Side-chain swaps in a nanobody against a DUF7147 domain-containing protein

The target was a DUF7147 domain-containing protein from Bacillaceae.

Target sequence: MNQRVIKLGNGYADFFELMELAVTNQSRLIACFQLETLDDRISLGIVLKPAKHPSTFMPIYLCLEGFKRDSKRVHQFQEFANQEGHTLHTVAVKPLNLFYDDEQYARYLIGLLRSQRVLPPMG

Starting nanobody, numbered sequentially along the chain: QVQLVESGGGLVQVGGSLRLSCVVSGSVLPANFLGWYRQAPGKRREMVADISTLGKIFYAGSVKGRFTISRDNAKKTSYLQMNNVKPEDTGVYYCRLDSIREYWGQGTQVTVSS

This is the structural model for those sequences.
Amino acid sequence: MNQRVIKLGNGYADFFELMELAVTNQSRLIACFQLETLDDRISLGIVLKPAKHPSTFMPIYLCLEGFKRDSKRVHQFQEFANQEGHTLHTVAVKPLNLFYDDEQYARYLIGLLRSQRVLPPMG
Amino acid sequence: QVQLVESGGGLVQVGGSLRLSCVVSGSVLPANFLGWYRQAPGKRREMVADISTLGKIFYAGSVKGRFTISRDNAKKTSYLQMNNVKPEDTGVYYCRLDSIREYWGQGTQVTVSS
Repeated sequence: MNQRVIKLGNGYADFFELMELAVTNQSRLIACFQLETLDDRISLGIVLKPAKHPSTFMPIYLCLEGFKRDSKRVHQFQEFANQEGHTLHTVAVKPLNLFYDDEQYARYLIGLLRSQRVLPPMG
Repeated sequence: QVQLVESGGGLVQVGGSLRLSCVVSGSVLPANFLGWYRQAPGKRREMVADISTLGKIFYAGSVKGRFTISRDNAKKTSYLQMNNVKPEDTGVYYCRLDSIREYWGQGTQVTVSS
């Protein structure tokens, strides 16, 4: 199973897009996660099953490093995950600015999320 | 469609109390914030208090200890209890629902007189 990080941006409008994706694709939603850097930069993300046809990948939608730990957006996301019966996975991560480009970050993130069982073992 | 209707505004004496209510109609996601912003003439709109569906509360520093926000999810209503009001609390109070989109009420005037 191919897994692909899809970056939405780091602002309020991008958060609303993430939530809209989660709501409109609720039957495909398999995980909600929160990434935390040491300096309190929070990313929020969801993992969806592949779309039926002709999809060949599992999308990982991500709002990258736009939030703080005790902010309204983080609490709203946590409450959404709880109300939908999903475990919210909190994962410590290296900040984006330590990576050469988005491709390197995406490979790092996918490997980490697999090791934390946020992503399923089967592809 | 989602609509927000505020009530409870009016004239209140310095040191007095006033209770604002906001009723939400329409379909909204369970995970939201339903709170209050205010705007004084010539100033930008500012957050006063906000409360999530599960009860997480935020207050502006200027109202903390004097105002209390609450909500009744069954009635889809947010309440702002304003105690020990000051002249600085004068303004139009807007209800805001923050879900996958933001929604605003039309506002209710609060005027604090000496």

All structures here were computer models, and every effect on binding was predicted from them rather than measured.

The first round tested p.Phe58Tyr in CDR2 of the starting nanobody, which served as the reference. Phe58 had rested against Lys72 of the target. The swap was disfavored by the calculation, and the variant could not be placed on the target with confidence. Tyrosine adds only a hydroxyl, so this site may have had little room for a polar tip on the ring.

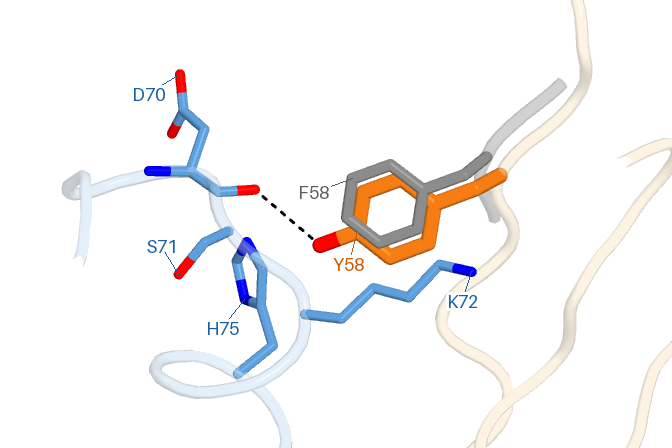
The p.Phe58Tyr swap near target Asp70, Ser71, Lys72 and His75, with the old side chain in gray, the new one in orange and target residues in blue. Only one of the repeated predictions is pictured each time, with dashes for its possible hydrogen bonds; only those that persist from model to model count as bonds in the text.

Round two made p.Phe33Ile in CDR1, where another phenylalanine lay against target Lys72. Predicted binding was weaker, and no dependable model of the complex emerged. A lysine has a long hydrocarbon stem that a flat ring can cover well, and the shorter, branched isoleucine probably made a poorer cover.

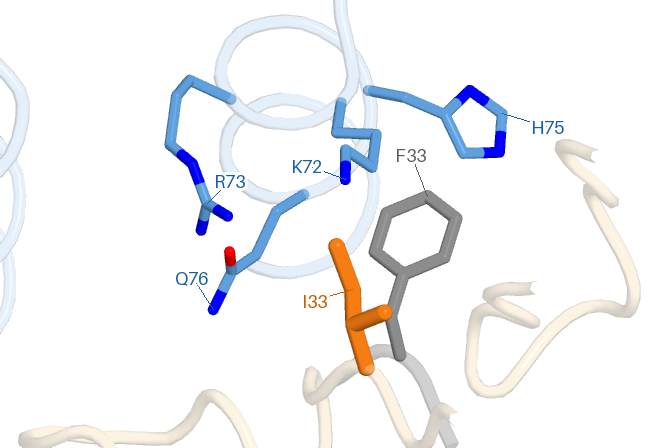
The p.Phe33Ile swap with target Lys72, Arg73, His75 and Gln76.

In round three, p.Lys56Leu replaced a CDR2 lysine that formed a salt bridge with target Asp70 and leaned on His75. This design ranked lower, and its position on the target was uncertain. Leucine offers nonpolar bulk but cannot pair with a carboxylate, so losing the salt bridge was a plausible cause.

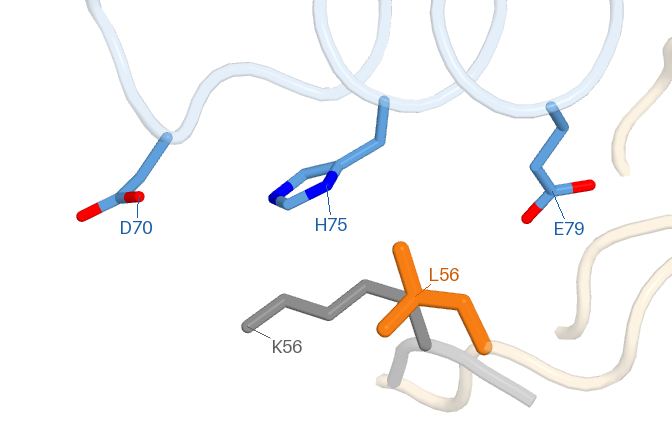
The p.Lys56Leu swap with target Asp70, His75 and Glu79.

Round four returned to the nanobody's Phe58, the ring beside target Lys72, with p.Phe58Arg. The swap was predicted to be harmful, and the binding arrangement was left unresolved. Arginine would have put a positive charge near the lysine, but since neutral tyrosine had also fallen short, a preference for the plain phenyl ring was the simpler inference.

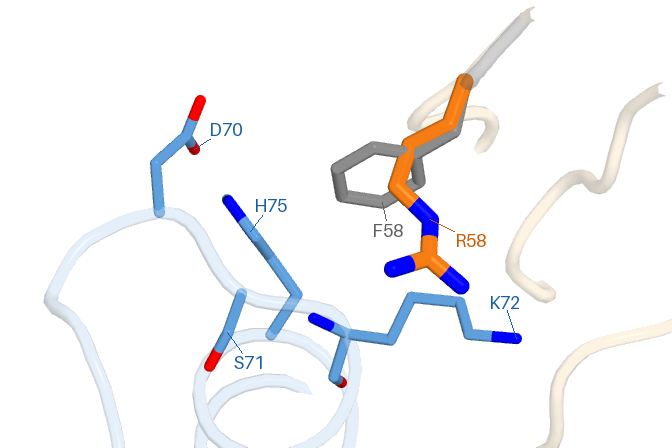
The p.Phe58Arg variant laid onto the earlier design's pose, with target Asp70, Ser71, Lys72 and His75.

Round five tried p.Asp98Glu in CDR3. Asp98 had made salt bridges with Lys72 and Arg73, neighbors on a target helix. The calculation strongly favored the swap, and this variant became the reference. Glu98 kept both salt bridges and also lay against Arg73, while the nanobody's Phe58 gained contact with target Ser71. The extra methylene may have let the acid sit more comfortably against the basic pair, at least in this version of the nanobody.

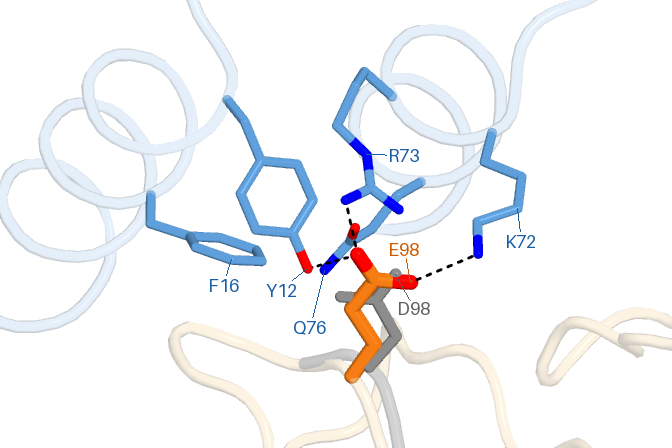
The p.Asp98Glu swap with target Tyr12, Phe16, Lys72, Arg73 and Gln76.

In round six, p.Ile100Val shortened a CDR3 side chain that touched target Met19. The ranking was essentially unchanged, and the reference stayed as it was. Val100 still met Met19 and also contacted Glu20. Both isoleucine and valine are branched and nonpolar, and either apparently served on this helical surface.

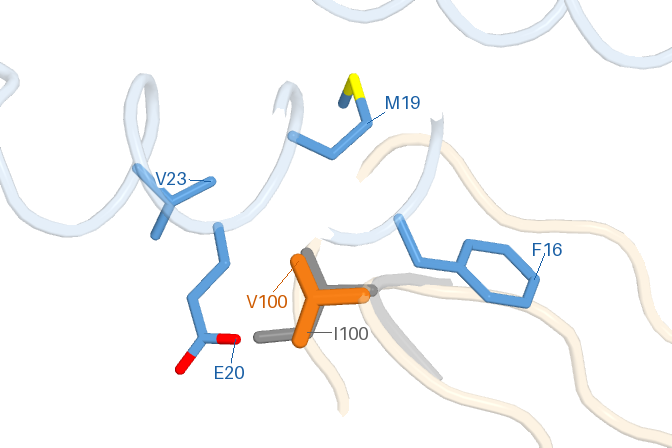
The p.Ile100Val swap with target Phe16, Met19, Glu20 and Val23.

Round seven introduced p.Pro30Arg in CDR1, where the proline only grazed target Gln83 and Glu84. The swap was predicted to be harmless but no real help, and it was not adopted. Arg30 lay along Gln83, hydrogen-bonded to its backbone and formed a salt bridge with Glu84, while the nanobody's Leu29 reached target Phe80. Such polar contacts may have earned little because they compete with water and require a flexible side chain to hold still.

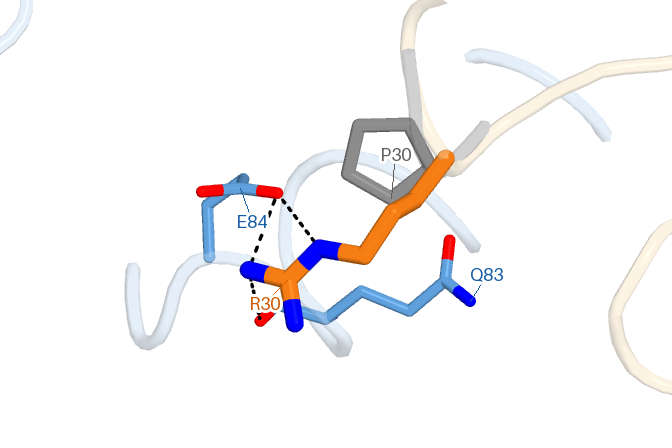
The p.Pro30Arg swap with target Gln83 and Glu84.

Round eight combined the two as p.Pro30Arg/p.Ile100Val, replacing the proline that skimmed target Gln83 and Glu84 and the isoleucine on Met19. Predicted binding was stronger, and both swaps joined Glu98 in the new reference. Arg30 again bonded to the Gln83 backbone and paired with Glu84, and Val100 stayed on Met19. Elsewhere, the nanobody's Leu29 met target Phe80 and its Phe33 met His75. Neither swap had helped alone, so the gain belonged to the pair, perhaps through a small adjustment in how the loops sat.

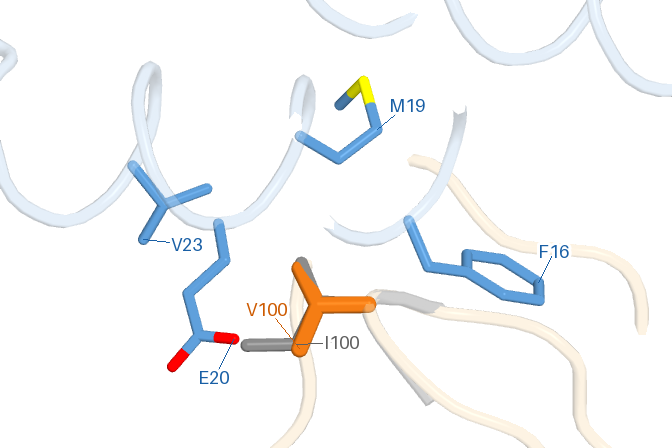
The p.Ile100Val swap with target Phe16, Met19, Glu20 and Val23.

Round nine tested p.Phe58Met. In this reference, Phe58 touched target Asp70 and Ser71 in a loop and Lys72 and His75 in the adjoining helix. The variant ranked much lower and had no trustworthy placement. Methionine is nonpolar too, which suggested that the site needed the shape and rigidity of the ring as well as its hydrophobicity.

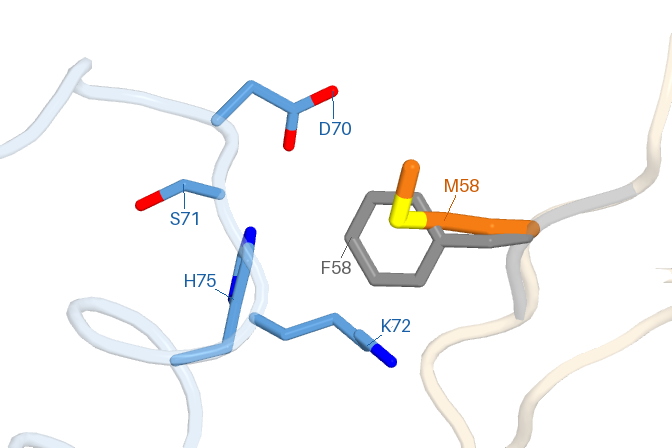
The p.Phe58Met variant laid onto the earlier design's pose, with target Asp70, Ser71, Lys72 and His75.

In round ten, p.Glu102Pro altered a CDR3 residue that had only marginal contact with target Tyr12. It was strongly disfavored by the calculation. Pro102 did settle against target Phe16, ordinarily a reasonable partner for proline, so the contacts did not explain the drop. Proline also restricts the backbone, which may have suited the loop poorly with the other residues it then carried.

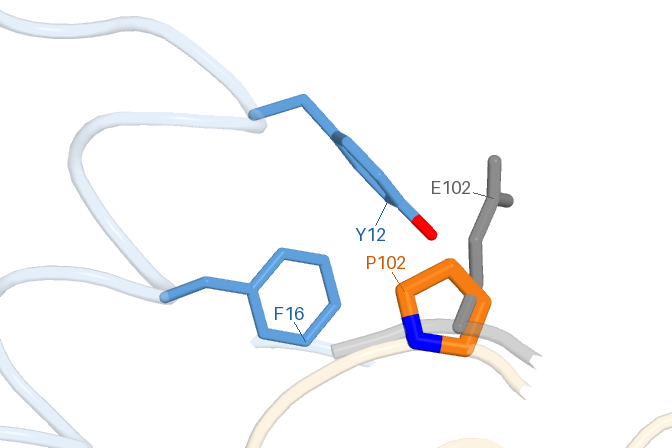
The p.Glu102Pro swap with target Tyr12 and Phe16.

Round eleven made p.Leu54Ile in CDR2. Leu54 had hydrogen-bonded through its backbone to target Glu79 and lay against Glu79 and Gln83. Predicted binding was far weaker, with no reliable complex to inspect. Isoleucine is the same size as leucine but branches next to the backbone, so the fit against this helix seemed to depend closely on side-chain shape.

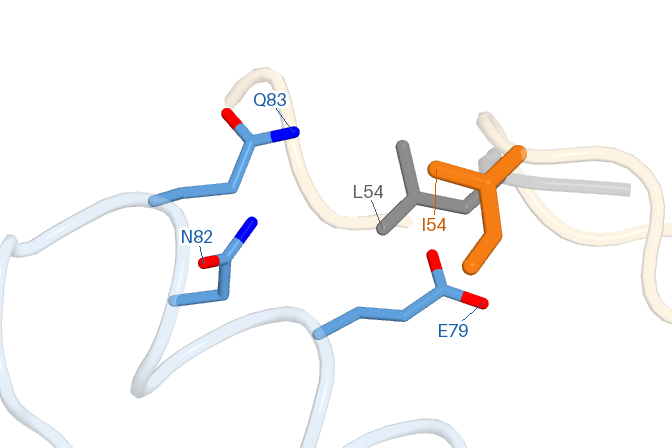
The p.Leu54Ile swap with target Glu79, Asn82 and Gln83.

Round twelve changed CDR2 with p.Thr53Arg/p.Lys56His. The backbone of Thr53 had bonded to target Glu79, while Lys56 paired with Asp70 and touched His75. Together the swaps were predicted to be very harmful, and the model could not settle where the nanobody sat. Histidine is shorter than lysine and mostly uncharged, making it a poor substitute in a salt bridge, and arginine might have crowded the loop. Their separate effects could not be told apart.

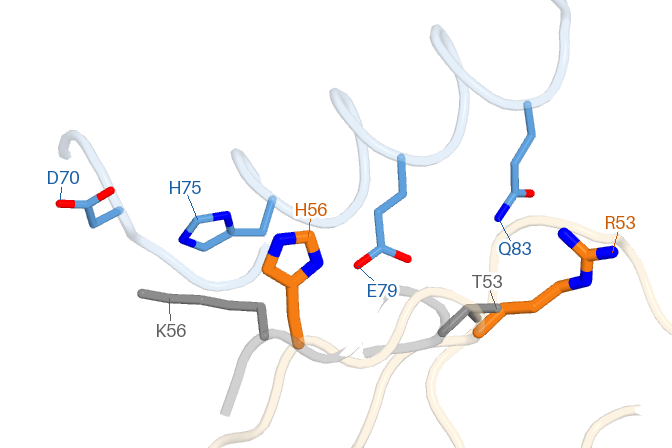
The p.Lys56His and p.Thr53Arg swaps with target Asp70, His75, Glu79 and Gln83.

In round thirteen, p.Leu54Phe put a ring in place of the leucine that lay on target Glu79 and Gln83 and bonded to Glu79 through its backbone. The design ranked far lower, and its docking was doubtful. With both an isomer and a larger residue disfavored, leucine's particular shape probably let the loop approach closely enough to keep that hydrogen bond.

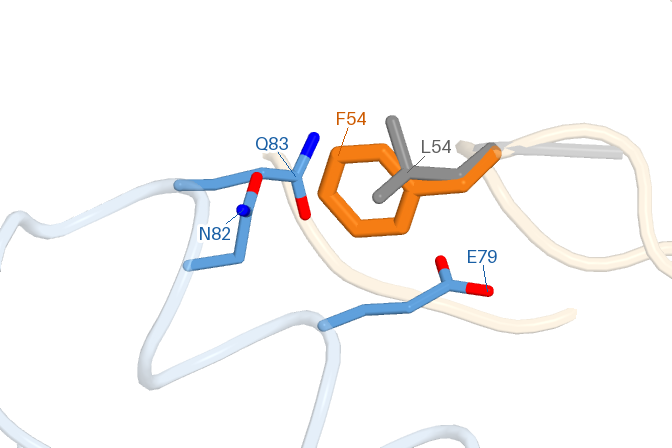
The p.Leu54Phe variant laid onto the earlier design's pose, with target Glu79, Asn82 and Gln83.

Round fourteen tested p.Leu29Ser/p.Glu98Asp/p.Glu102Pro. In CDR1, Leu29 had rested on target Val23 and Phe80. In CDR3, Glu98 bridged to Lys72 and Arg73, and Glu102 just brushed Tyr12. The combination was favored by the calculation and became the reference, with Arg30 and Val100 retained. Ser29 kept only a faint contact with Val23. Asp98 held both salt bridges, touched Phe16 and made a backbone hydrogen bond to Gln76, and Pro102 also lay on Phe16. The nanobody's Leu54 lost its contact with Gln83, and its Arg96 was no longer close to the like-charged Lys72.

This result showed how much a swap could depend on its surroundings. Pro102 had been very harmful alone in the predictions, and Asp98 reversed an earlier gain. Together with Ser29, they may have let CDR3 seat differently against Phe16 and Gln76, but no single swap could be credited.

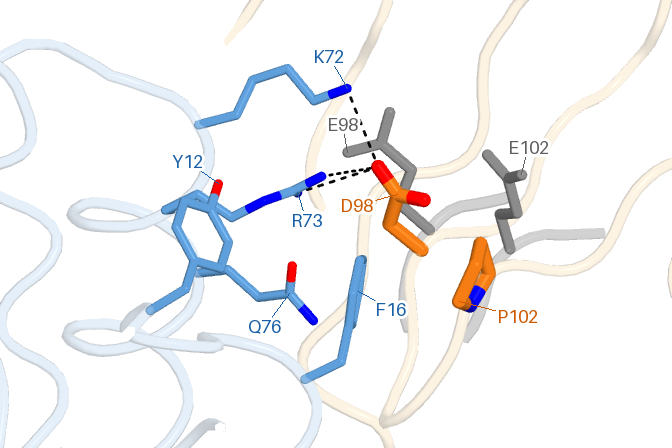
The p.Glu98Asp and p.Glu102Pro swaps with target Tyr12, Phe16, Lys72, Arg73 and Gln76.

Round fifteen made p.Arg30Val/p.Asp50Gly. By then Arg30 in CDR1 only skimmed target Gln83, whereas Asp50 in CDR2 lay against Lys72 and formed a salt bridge with it. Predicted binding weakened sharply, and no convincing complex was obtained. Glycine removed one of the acids around Lys72, which seemed the likelier cause, though neither swap was tested alone.

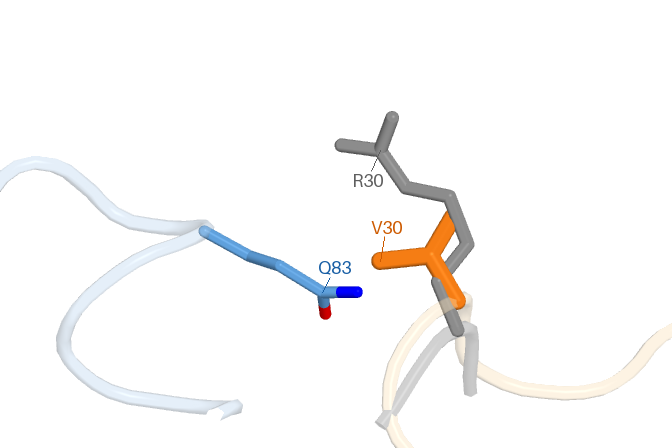
The variant carrying p.Arg30Val laid onto the earlier design's pose, with target Gln83.

In round sixteen, p.Phe58Asp replaced the ring that spanned target Asp70, Ser71, Lys72 and His75. The calculation heavily disfavored it and gave no secure placement. An acid might have paired with Lys72, but it would also have faced Asp70 and covered far less surface. Like tyrosine, arginine and methionine, it pointed to a site suited to a flat, wholly nonpolar ring.

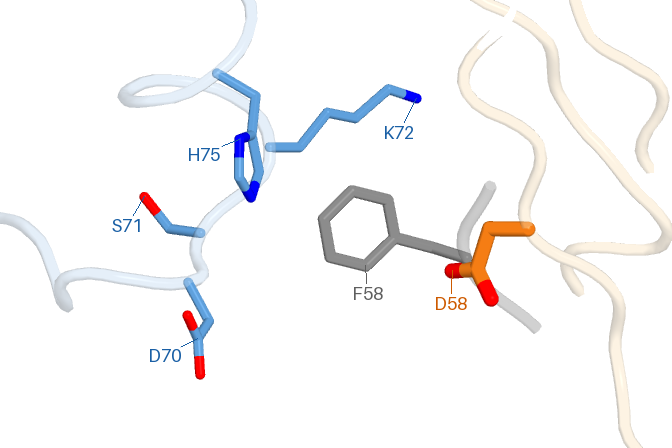
The p.Phe58Asp swap with target Asp70, Ser71, Lys72 and His75.

Round seventeen tried p.Lys56Arg, at the lysine that paired with target Asp70 and rested on His75. The variant ranked lower, leaving the reference in place. Arg56 still touched His75 but had lost the salt bridge. Positive charge alone was apparently not enough, and lysine's reach and compact tip probably suited Asp70 better than any of the replacements tried.

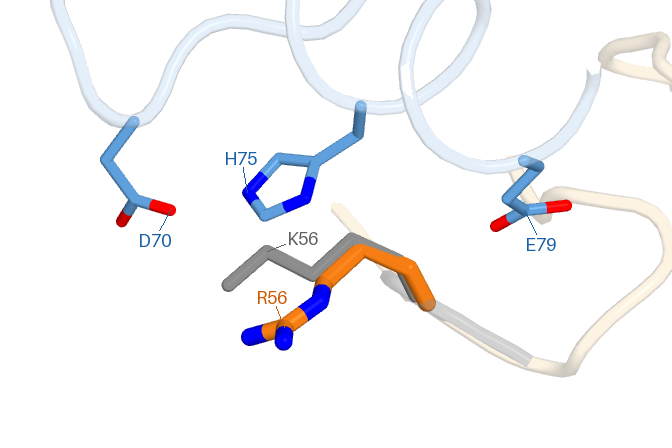
The p.Lys56Arg swap with target Asp70, His75 and Glu79.

The best design overall was the one from round fourteen. It carried p.Leu29Ser/p.Pro30Arg/p.Ile100Val/p.Glu102Pro, with position 98 back at its original aspartate. It ranked far higher than the starting nanobody, and its interface was predicted with confidence.

Final nanobody sequence: QVQLVESGGGLVQVGGSLRLSCVVSGSVSRANFLGWYRQAPGKRREMVADISTLGKIFYAGSVKGRFTISRDNAKKTSYLQMNNVKPEDTGVYYCRLDSVRPYWGQGTQVTVSS

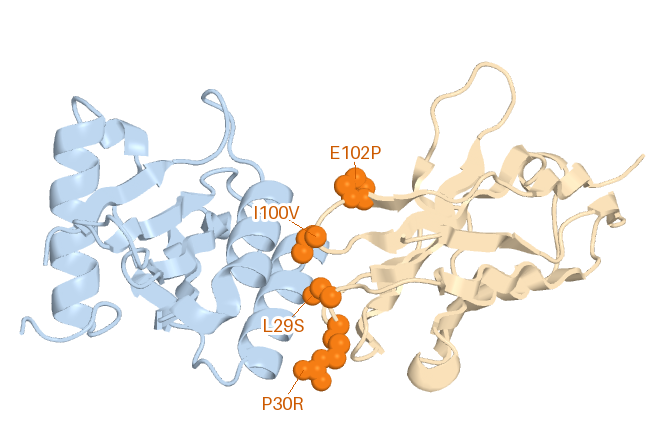
The whole final complex, with the target in pale blue, the nanobody in pale orange and the side chains that differ from the start as orange spheres.

The predictions favored a binder built around the target's Lys72 and the helix carrying it. The nanobody supplied acids at Asp50 and Asp98, a hydrogen bond from framework Tyr37, and the rings of Phe33 and Phe58, which also covered His75. An acid at position 98 reached target Arg73 as well, with the preferred length apparently depending on the other residues present. Lysine was favored at position 56, opposite target Asp70.

Farther along that helix, the modelled interface relied on hydrogen bonds and close fit. Target Gln76 bonded with the nanobody at Ala31, Asp98 and Ser99, Glu79 at Ser52 and Leu54, and Gln83 at Ala31, mostly through backbone groups. Small nonpolar side chains suited the neighboring surface, with the nanobody's Val100 on target Met19, Glu20 and Val23, and its Pro102 on Phe16. Val100 and Pro102, like Ser29 and Arg30, were favored only in combination with other swaps.

The predictions argued against replacing the nanobody's Phe33, Leu54, Lys56 or Phe58, and at the last three even close chemical relatives ranked lower. More tentatively, they argued against removing Asp50 or adding Pro102 on its own. They favored keeping the rings and acids around target Lys72 and the close CDR2 fit at Glu79, while varying the more peripheral CDR1 and CDR3 positions together.